Designing an antibody Fv against a Micromonosporaceae flavin reductase

The site on this flavin reductase from Micromonosporaceae poses a mixed chemical problem. A helix bearing aromatic and acidic side chains runs into a loop of mostly small, nonpolar residues. A binder must cover this uneven surface while compensating any polar groups it takes out of water.

The target sequence is: MEEHLPERPSWDCGKCGEAWPCAIAKVNLSIEYLGGRSALLLYLGIQHWEAFDDYTASGAIPADLHERFLGWVR

The starting Fv is: VH: QVQLVQSGAEVKKPGSSVKVSCKASGYTSDDSGISWVRQAPGQGLEYLGYINPFFRLKNYNDKFKGRVTITADKSTSTAYMELSSLRSEDTAVYYCARNDYEDGKNLDQVWGQGTMVTVSS VL: DVVMTQSPLSLPVTLGQPASISCRSSQSSSSIFHPPVYYWFQQRPGQSPRRLIYKASNRDSGVPDRFSGSGSGTDFTLKISRVEAEDVGVYYCMQLFLTSRTFGQGTKLEIK

Folding the sequences together gives this model.
Amino acid sequence: MEEHLPERPSWDCGKCGEAWPCAIAKVNLSIEYLGGRSALLLYLGIQHWEAFDDYTASGAIPADLHERFLGWVR
Amino acid sequence: QVQLVQSGAEVKKPGSSVKVSCKASGYTSDDSGISWVRQAPGQGLEYLGYINPFFRLKNYNDKFKGRVTITADKSTSTAYMELSSLRSEDTAVYYCARNDYEDGKNLDQVWGQGTMVTVSS
Amino acid sequence: DVVMTQSPLSLPVTLGQPASISCRSSQSSSSIFHPPVYYWFQQRPGQSPRRLIYKASNRDSGVPDRFSGSGSGTDFTLKISRVEAEDVGVYYCMQLFLTSRTFGQGTKLEIK
């Protein structure tokens, strides 16, 4: 349940090393928030802004950050 | 605590290339990004490009498309900027700058001392 | 291409008086999810540039509290509450948008 969590400041998955949210994290989040799409979007929106701040501190922001965090939610 | 030391001044002929090094001394972190900026005599600052291997980010100013290559060698804590097909208008001081990210804070930015590159025939 | 326009380009100031430098971005629209981020730099005569302000309003370590940044949208301001002799130099605003950086033309601050 907590295995596929983001590492900061890279925002890579701490378990598999893929960009978070990884495929497994997406499945886990979909299950955890089943029936709660608005709650999932709120959670991911907060994570998006946390990641935005980390990337800004590193000196650049990826162009796909919003799509990566939020765009996969149906 | 971190210092950036750049390679020495260079005089180049038009059409040649220059490669400027930027070595970090002291404590360095893996997640630092390096940017390159130049300043022609009596002129303002001009962005060349940026690299951060940890975040897998790289960008070049479109003005220099195809002429600028920025690389980093983690084993020597050294970044490089290479500018090809030099022209007289490329005469400038070239700076590197590094952001250190520390414990969730955007802490210090450090600049190298600058490298004068003179392009003349 | 984004243009950052500073005003004024030359700023003579009496010691101890306030100074204000404006910066405007030509970027008329942006995603609310990938906003530009704004910075201020100081370059004293003969020295490398130094970052003063990050994220529009946050002072870097060691920057005196007489420096403050403010603004939103496309309009940003750097203020010095009481100019000191050591403040002589050129001031640049910069926009970070994604991976791209664009500097303003610079404002030369001098003591008159």

Binder residues carry H: for the heavy chain or L: for the light chain and are numbered sequentially along each; target residues have no prefix. Every structure and outcome here comes from prediction, and no affinity has been measured. Each round modifies the baseline, the best design so far, beginning with an Fv that cannot be placed reliably on the target.

Round 1 tries L:L98→H in CDR-L3, where the leucine has no assignable contacts. The predicted effect is negative, and the mutation is dropped. The variant also lacks a reliable placement, so contacts cannot explain the loss.

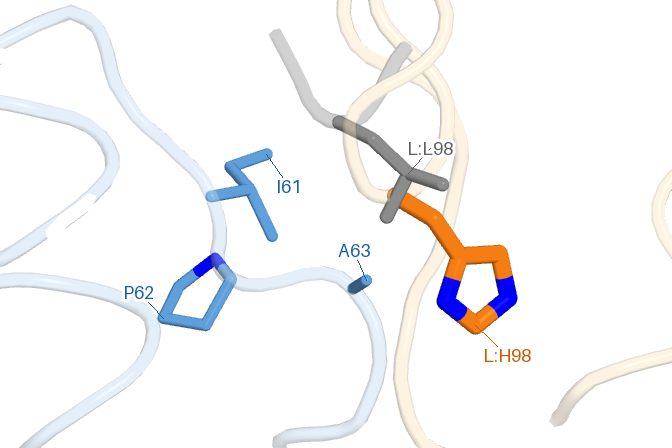
L:L98→H is shown near I61, P62 and A63, with the old side chain gray, the new one orange and target residues blue. In every panel, a dashed line is a polar contact in that particular model; the description keeps to bonds found in a majority of the models.

Round 2 combines H:N52→E in CDR-H2, L:F33→I in CDR-L1 and L:K55→I in CDR-L2, all without known partners. Together they have a negative predicted effect and are discarded. The set makes the Fv more acidic, but with the binding mode unresolved no cause can be assigned.

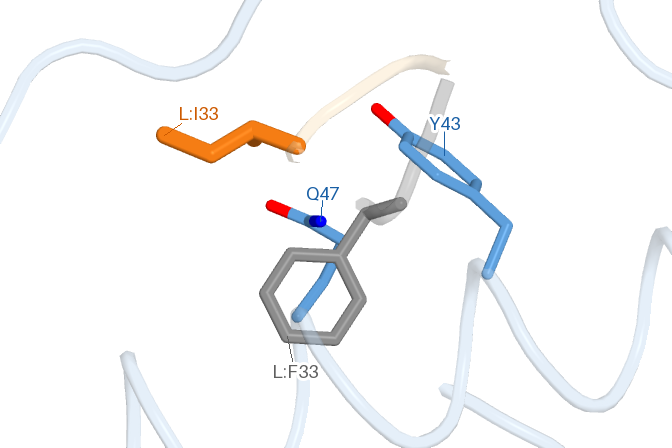
L:F33→I appears near Y43 and Q47, with the earlier binder superimposed on the variant's pose.

Round 3 shortens a CDR-L1 side chain of undefined contacts with L:I32→V. The predicted effect is neutral. Removing one carbon leaves the placement uncertain, and the starting design remains the baseline.

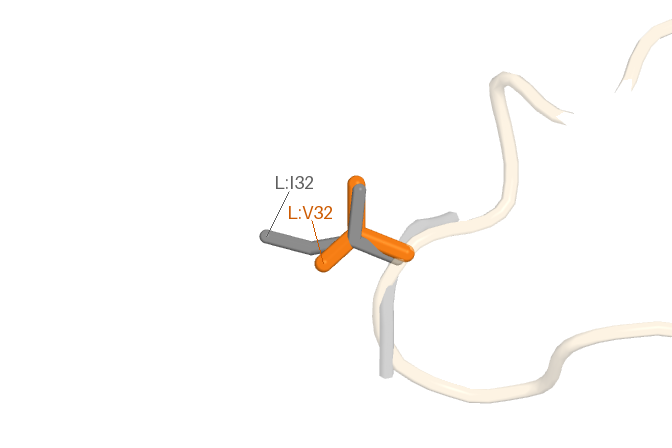
L:I32→V is shown with no target residue near enough to draw.

Round 4 makes H:F55→L in CDR-H2, where the phenylalanine has no established partner. Here the predicted effect is positive, and leucine enters the baseline. The Fv now has a credible position, with H:L55 against S10 and Y55. A smaller, more flexible hydrophobic group may fit more easily between the target's N-terminal loop and its helix.

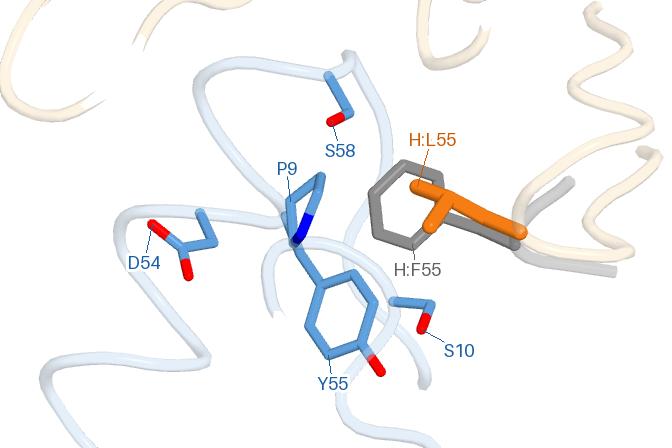
H:F55→L is shown among P9, S10, D54, Y55 and S58.

Round 5 brings together H:G33→A in CDR-H1, H:N99→Y in CDR-H3 and L:L96→V in CDR-L3. The glycine grazes S58, the asparagine grazes A57, S58 and G59, and the leucine rests on G59 and I61. The predicted effect is strongly negative, and none is kept. The complex loses its defined arrangement. Larger heavy-chain residues may crowd the helix end, or valine may fall short of the loop.

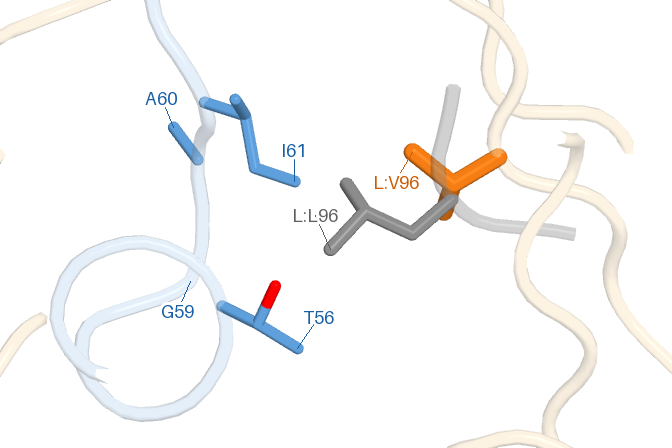
L:L96→V is overlaid on the baseline pose beside T56, G59, A60 and I61.

Round 6 tests L:H34→N in CDR-L1 with L:L98→G and L:T99→S in CDR-L3. The histidine hydrogen-bonds to the backbone of A63 and L65 and contacts A63 and H66. The leucine lies against I61 and A63 and shares a backbone hydrogen bond with I61, while the threonine meets A60. The combination has a positive predicted effect and becomes the baseline. L:N34 only brushes F52, L:S99 brushes A60 and I61, and L:L96 leaves G59, but L:G98 preserves the bond to I61. These sparser contacts do not explain the gain, though smaller residues might let the backbones meet with less strain.

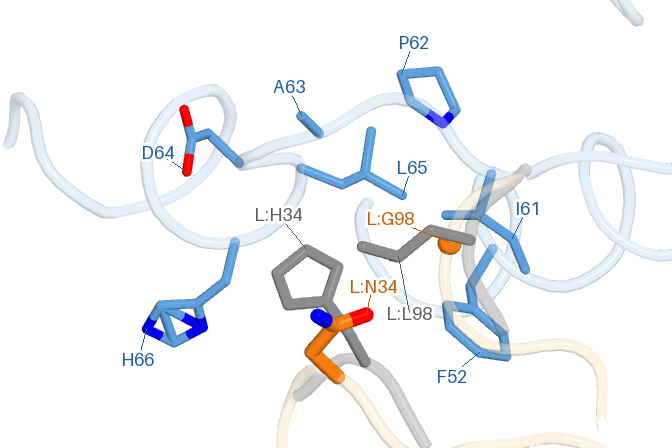
L:H34→N and L:L98→G are shown with F52 and the stretch from I61 to H66.

Round 7 introduces H:D31→Y in CDR-H1, where aspartate sits against P9. The prediction is essentially unchanged, so the baseline stands. Tyrosine also meets P9, and H:N106 gains contact with A57. Aromatic rings often pair well with proline, but that brings no evident benefit here.

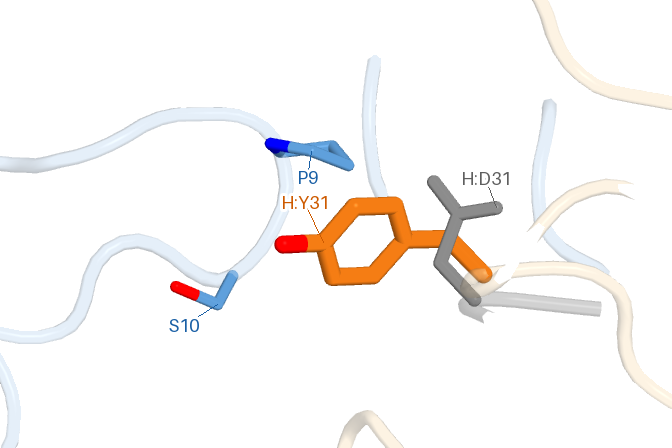
H:D31→Y is shown beside P9 and S10.

Round 8 repeats H:D31→Y alongside H:E102→K in CDR-H3 and L:S100→T and L:R101→Q in CDR-L3. The aspartate touches P9, the arginine hydrogen-bonds to the G59 backbone, and the other two have no persistent partner. The predicted effect is positive, and all four carry forward. H:Y31 spans P9 and S10, L:Q101 merely skims G59, and H:K102 and L:T100 remain unengaged. H:Y50 settles against S58 and H:N106 against A57, while L:L96 loses I61. Since tyrosine alone is neutral, the gain probably needs at least one of its companions, perhaps through a closer fit at the helix end.

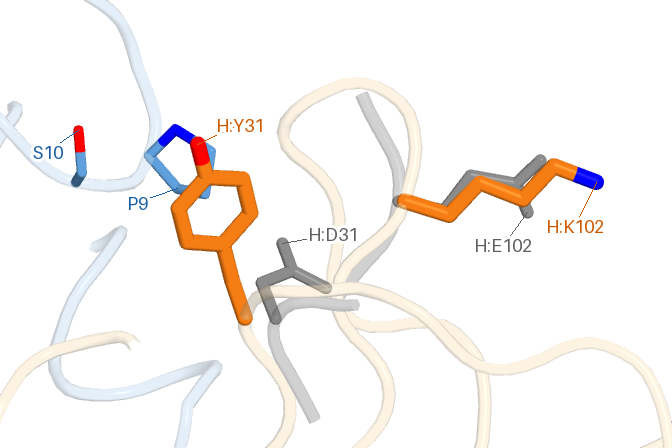
H:D31→Y and H:E102→K are drawn with P9 and S10.

Round 9 pairs H:Y50→D in CDR-H2 with L:G98→A. The tyrosine covers S58, G59 and A60 and hydrogen-bonds to the S58 backbone; the glycine bonds to the I61 backbone. A strongly negative predicted effect leaves the baseline in place. No dependable binding mode remains. Trading a broad ring for a short, charged group that is costly to bury is the likelier cause, although neither mutation is tested alone.

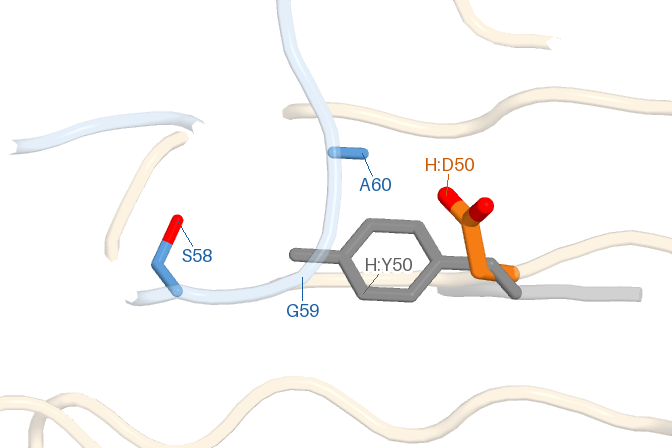
H:Y50→D is shown with S58, G59 and A60.

Round 10 joins H:N106→Y in CDR-H3 to L:V37→Q and L:Y39→H in CDR-L1. Beforehand, the asparagine contacts A57, the valine contacts F52 and T56, and the tyrosine just reaches T56. The predicted effect is negative, and the set is dropped. H:Y106 covers T56 and A57, L:Q37 retains valine's partners, and L:H39 has no lasting contact. A polar amide may suit the F52 ring less well than valine does, but the other mutations could also contribute.

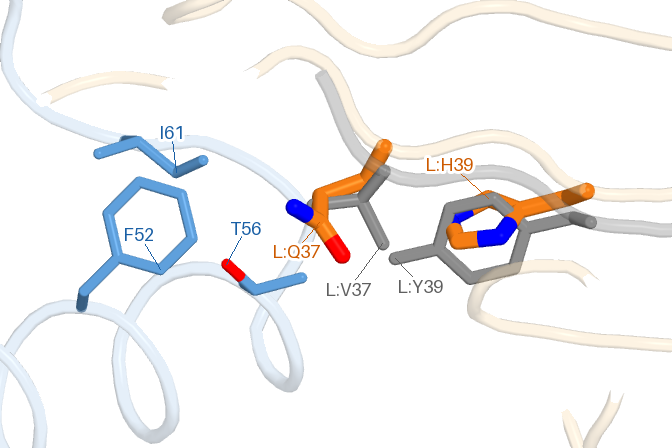
L:V37→Q and L:Y39→H appear with F52, T56 and I61.

Round 11 makes H:F54→G in CDR-H2 and H:N106→E. The phenylalanine has no stable target contact, and the asparagine lies on A57. Both join the baseline, as the predicted effect is positive. H:G54 stays unengaged and H:E106 keeps A57, while H:N99 gains packing against G59 and L:L96 against A60. Glutamate finds no salt bridge, so a subtle reseating of the loops seems more plausible than direct charge pairing.

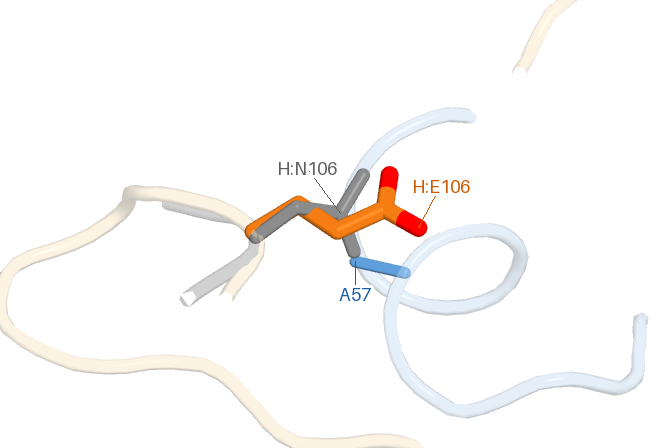
H:N106→E is shown next to A57.

Round 12 tries H:R56→H in CDR-H2 and L:P35→W in CDR-L1. The arginine forms a salt bridge with D12, and the proline nestles against W49 and F52. For this pair the predicted effect is negative, and neither is retained. Histidine scarcely reaches D12. Tryptophan contacts H48, W49 and F52, L:F33 picks up L70, and L:K55 forms a salt bridge with D53. The lost D12 pairing may outweigh these additions, or the loop may need proline's rigidity.

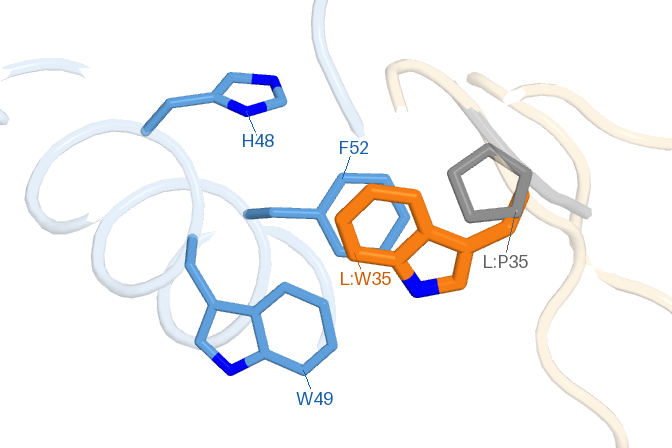
L:P35→W is shown with H48, W49 and F52.

Round 13 combines L:F33→I with L:G98→E. The phenylalanine leans on H66 and hydrogen-bonds through its backbone to H48, while the glycine pairs with the I61 backbone. The predicted effect is about neutral, and the baseline is unchanged. Isoleucine keeps H66 without the H48 bond, glutamate keeps the I61 bond and adds A63, and H:L57 reaches Y55. Gains and losses may cancel, and the I61 bond evidently does not require glycine.

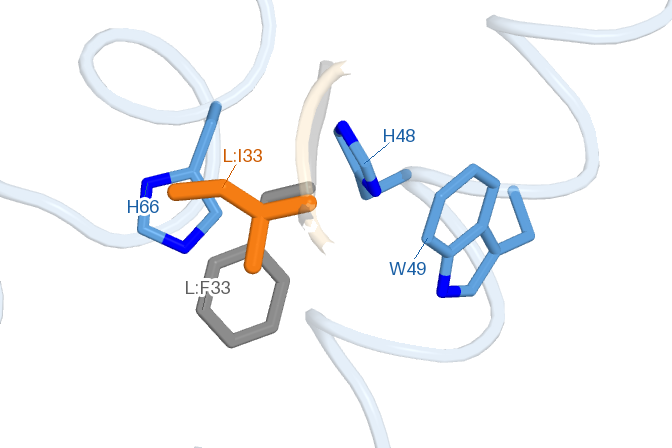
L:F33→I is shown near H48, W49 and H66.

Round 14 applies H:L55→F, H:E106→N, L:V37→I and L:S99→D. The leucine contacts S10 and Y55, the glutamate A57, and the valine F52 and T56, while the serine skims A60 and I61. The predicted effect is strongly negative, and all are discarded. Phenylalanine adds P9 and S58, H:N106 and L:I37 keep the same partners, and L:D99 only grazes I61. L:K55 pairs with D53, and H:N99 loses G59. The ring may wedge the surfaces out of register, or aspartate may sit poorly beside the nonpolar loop.

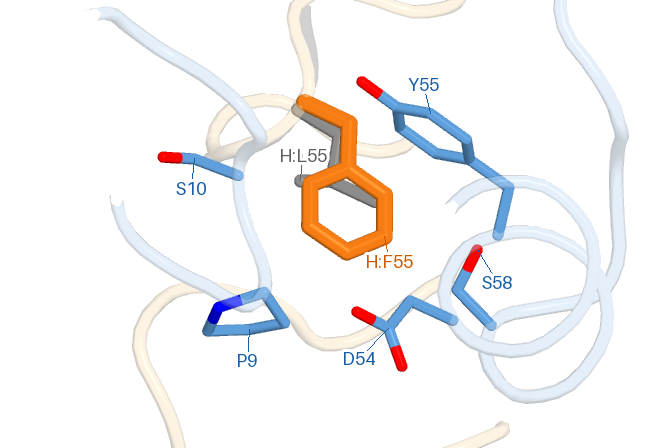
H:L55→F is shown among P9, S10, D54, Y55 and S58.

Round 15 sets H:L55→F beside H:Y101→G in CDR-H3 and L:L96→F. In the baseline, H:L55 meets S10 and Y55, H:Y101 bridges P9 and A57, and L:L96 covers G59 and A60. The trio is rejected with a large negative predicted effect. The Fv can no longer be placed with confidence. Removing one ring may leave a gap while adding two causes crowding, though their shares cannot be separated.

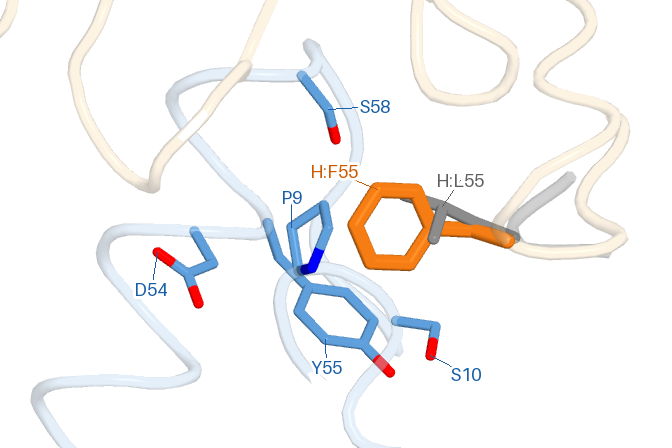
H:L55→F is drawn for this variant with P9, S10, D54, Y55 and S58.

The best design overall is the one from round 11, carrying H:D31→Y, H:F54→G, H:F55→L, H:E102→K, H:N106→E, L:H34→N, L:L98→G, L:T99→S, L:S100→T and L:R101→Q. It is predicted to be far better than the start, with moderate confidence in its modelled interface.

Its sequence is: VH: QVQLVQSGAEVKKPGSSVKVSCKASGYTSDYSGISWVRQAPGQGLEYLGYINPGLRLKNYNDKFKGRVTITADKSTSTAYMELSSLRSEDTAVYYCARNDYKDGKELDQVWGQGTMVTVSS VL: DVVMTQSPLSLPVTLGQPASISCRSSQSSSSIFNPPVYYWFQQRPGQSPRRLIYKASNRDSGVPDRFSGSGSGTDFTLKISRVEAEDVGVYYCMQLFGSTQTFGQGTKLEIK

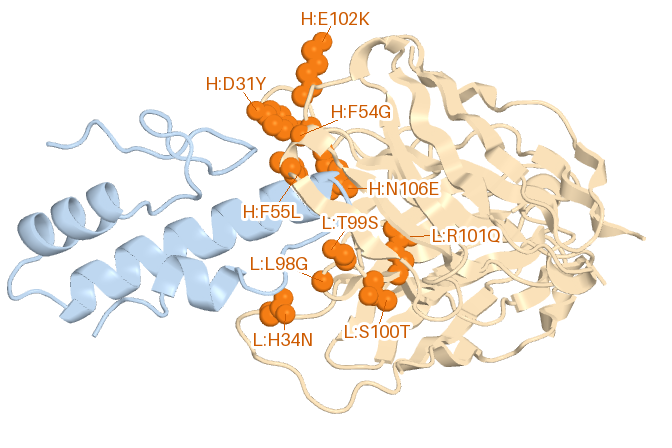
The whole final complex shows the target in pale blue, the binder in pale orange and side chains that differ from the start as orange spheres.

The predictions favor a binder that fits closely around the helix end and loop from A57 to P62. That means aromatic side chains at H:Y50, which also hydrogen-bonds to S58, and H:Y101, aliphatic ones at H:L57 and L:L96, compact residues at H:G33 and H:N99, and a backbone at L:G98 able to bond with I61. On one flank, they favor leucine at H:L55 against S10 and Y55, and a long cationic side chain at H:R56 for D12. On the other, they favor compact nonpolar residues at L:P35, against W49 and F52, and L:V37, against F52 and T56.

Of these preferences, only H:L55 rests on an isolated mutation; the rest are inferred from combinations and modelled contacts. The predictions disfavor designs that restore phenylalanine there, strip the central tyrosines, add bulk near G59 or put a polar group at L:V37. A larger side chain that touches more of this target does not reliably improve predicted binding.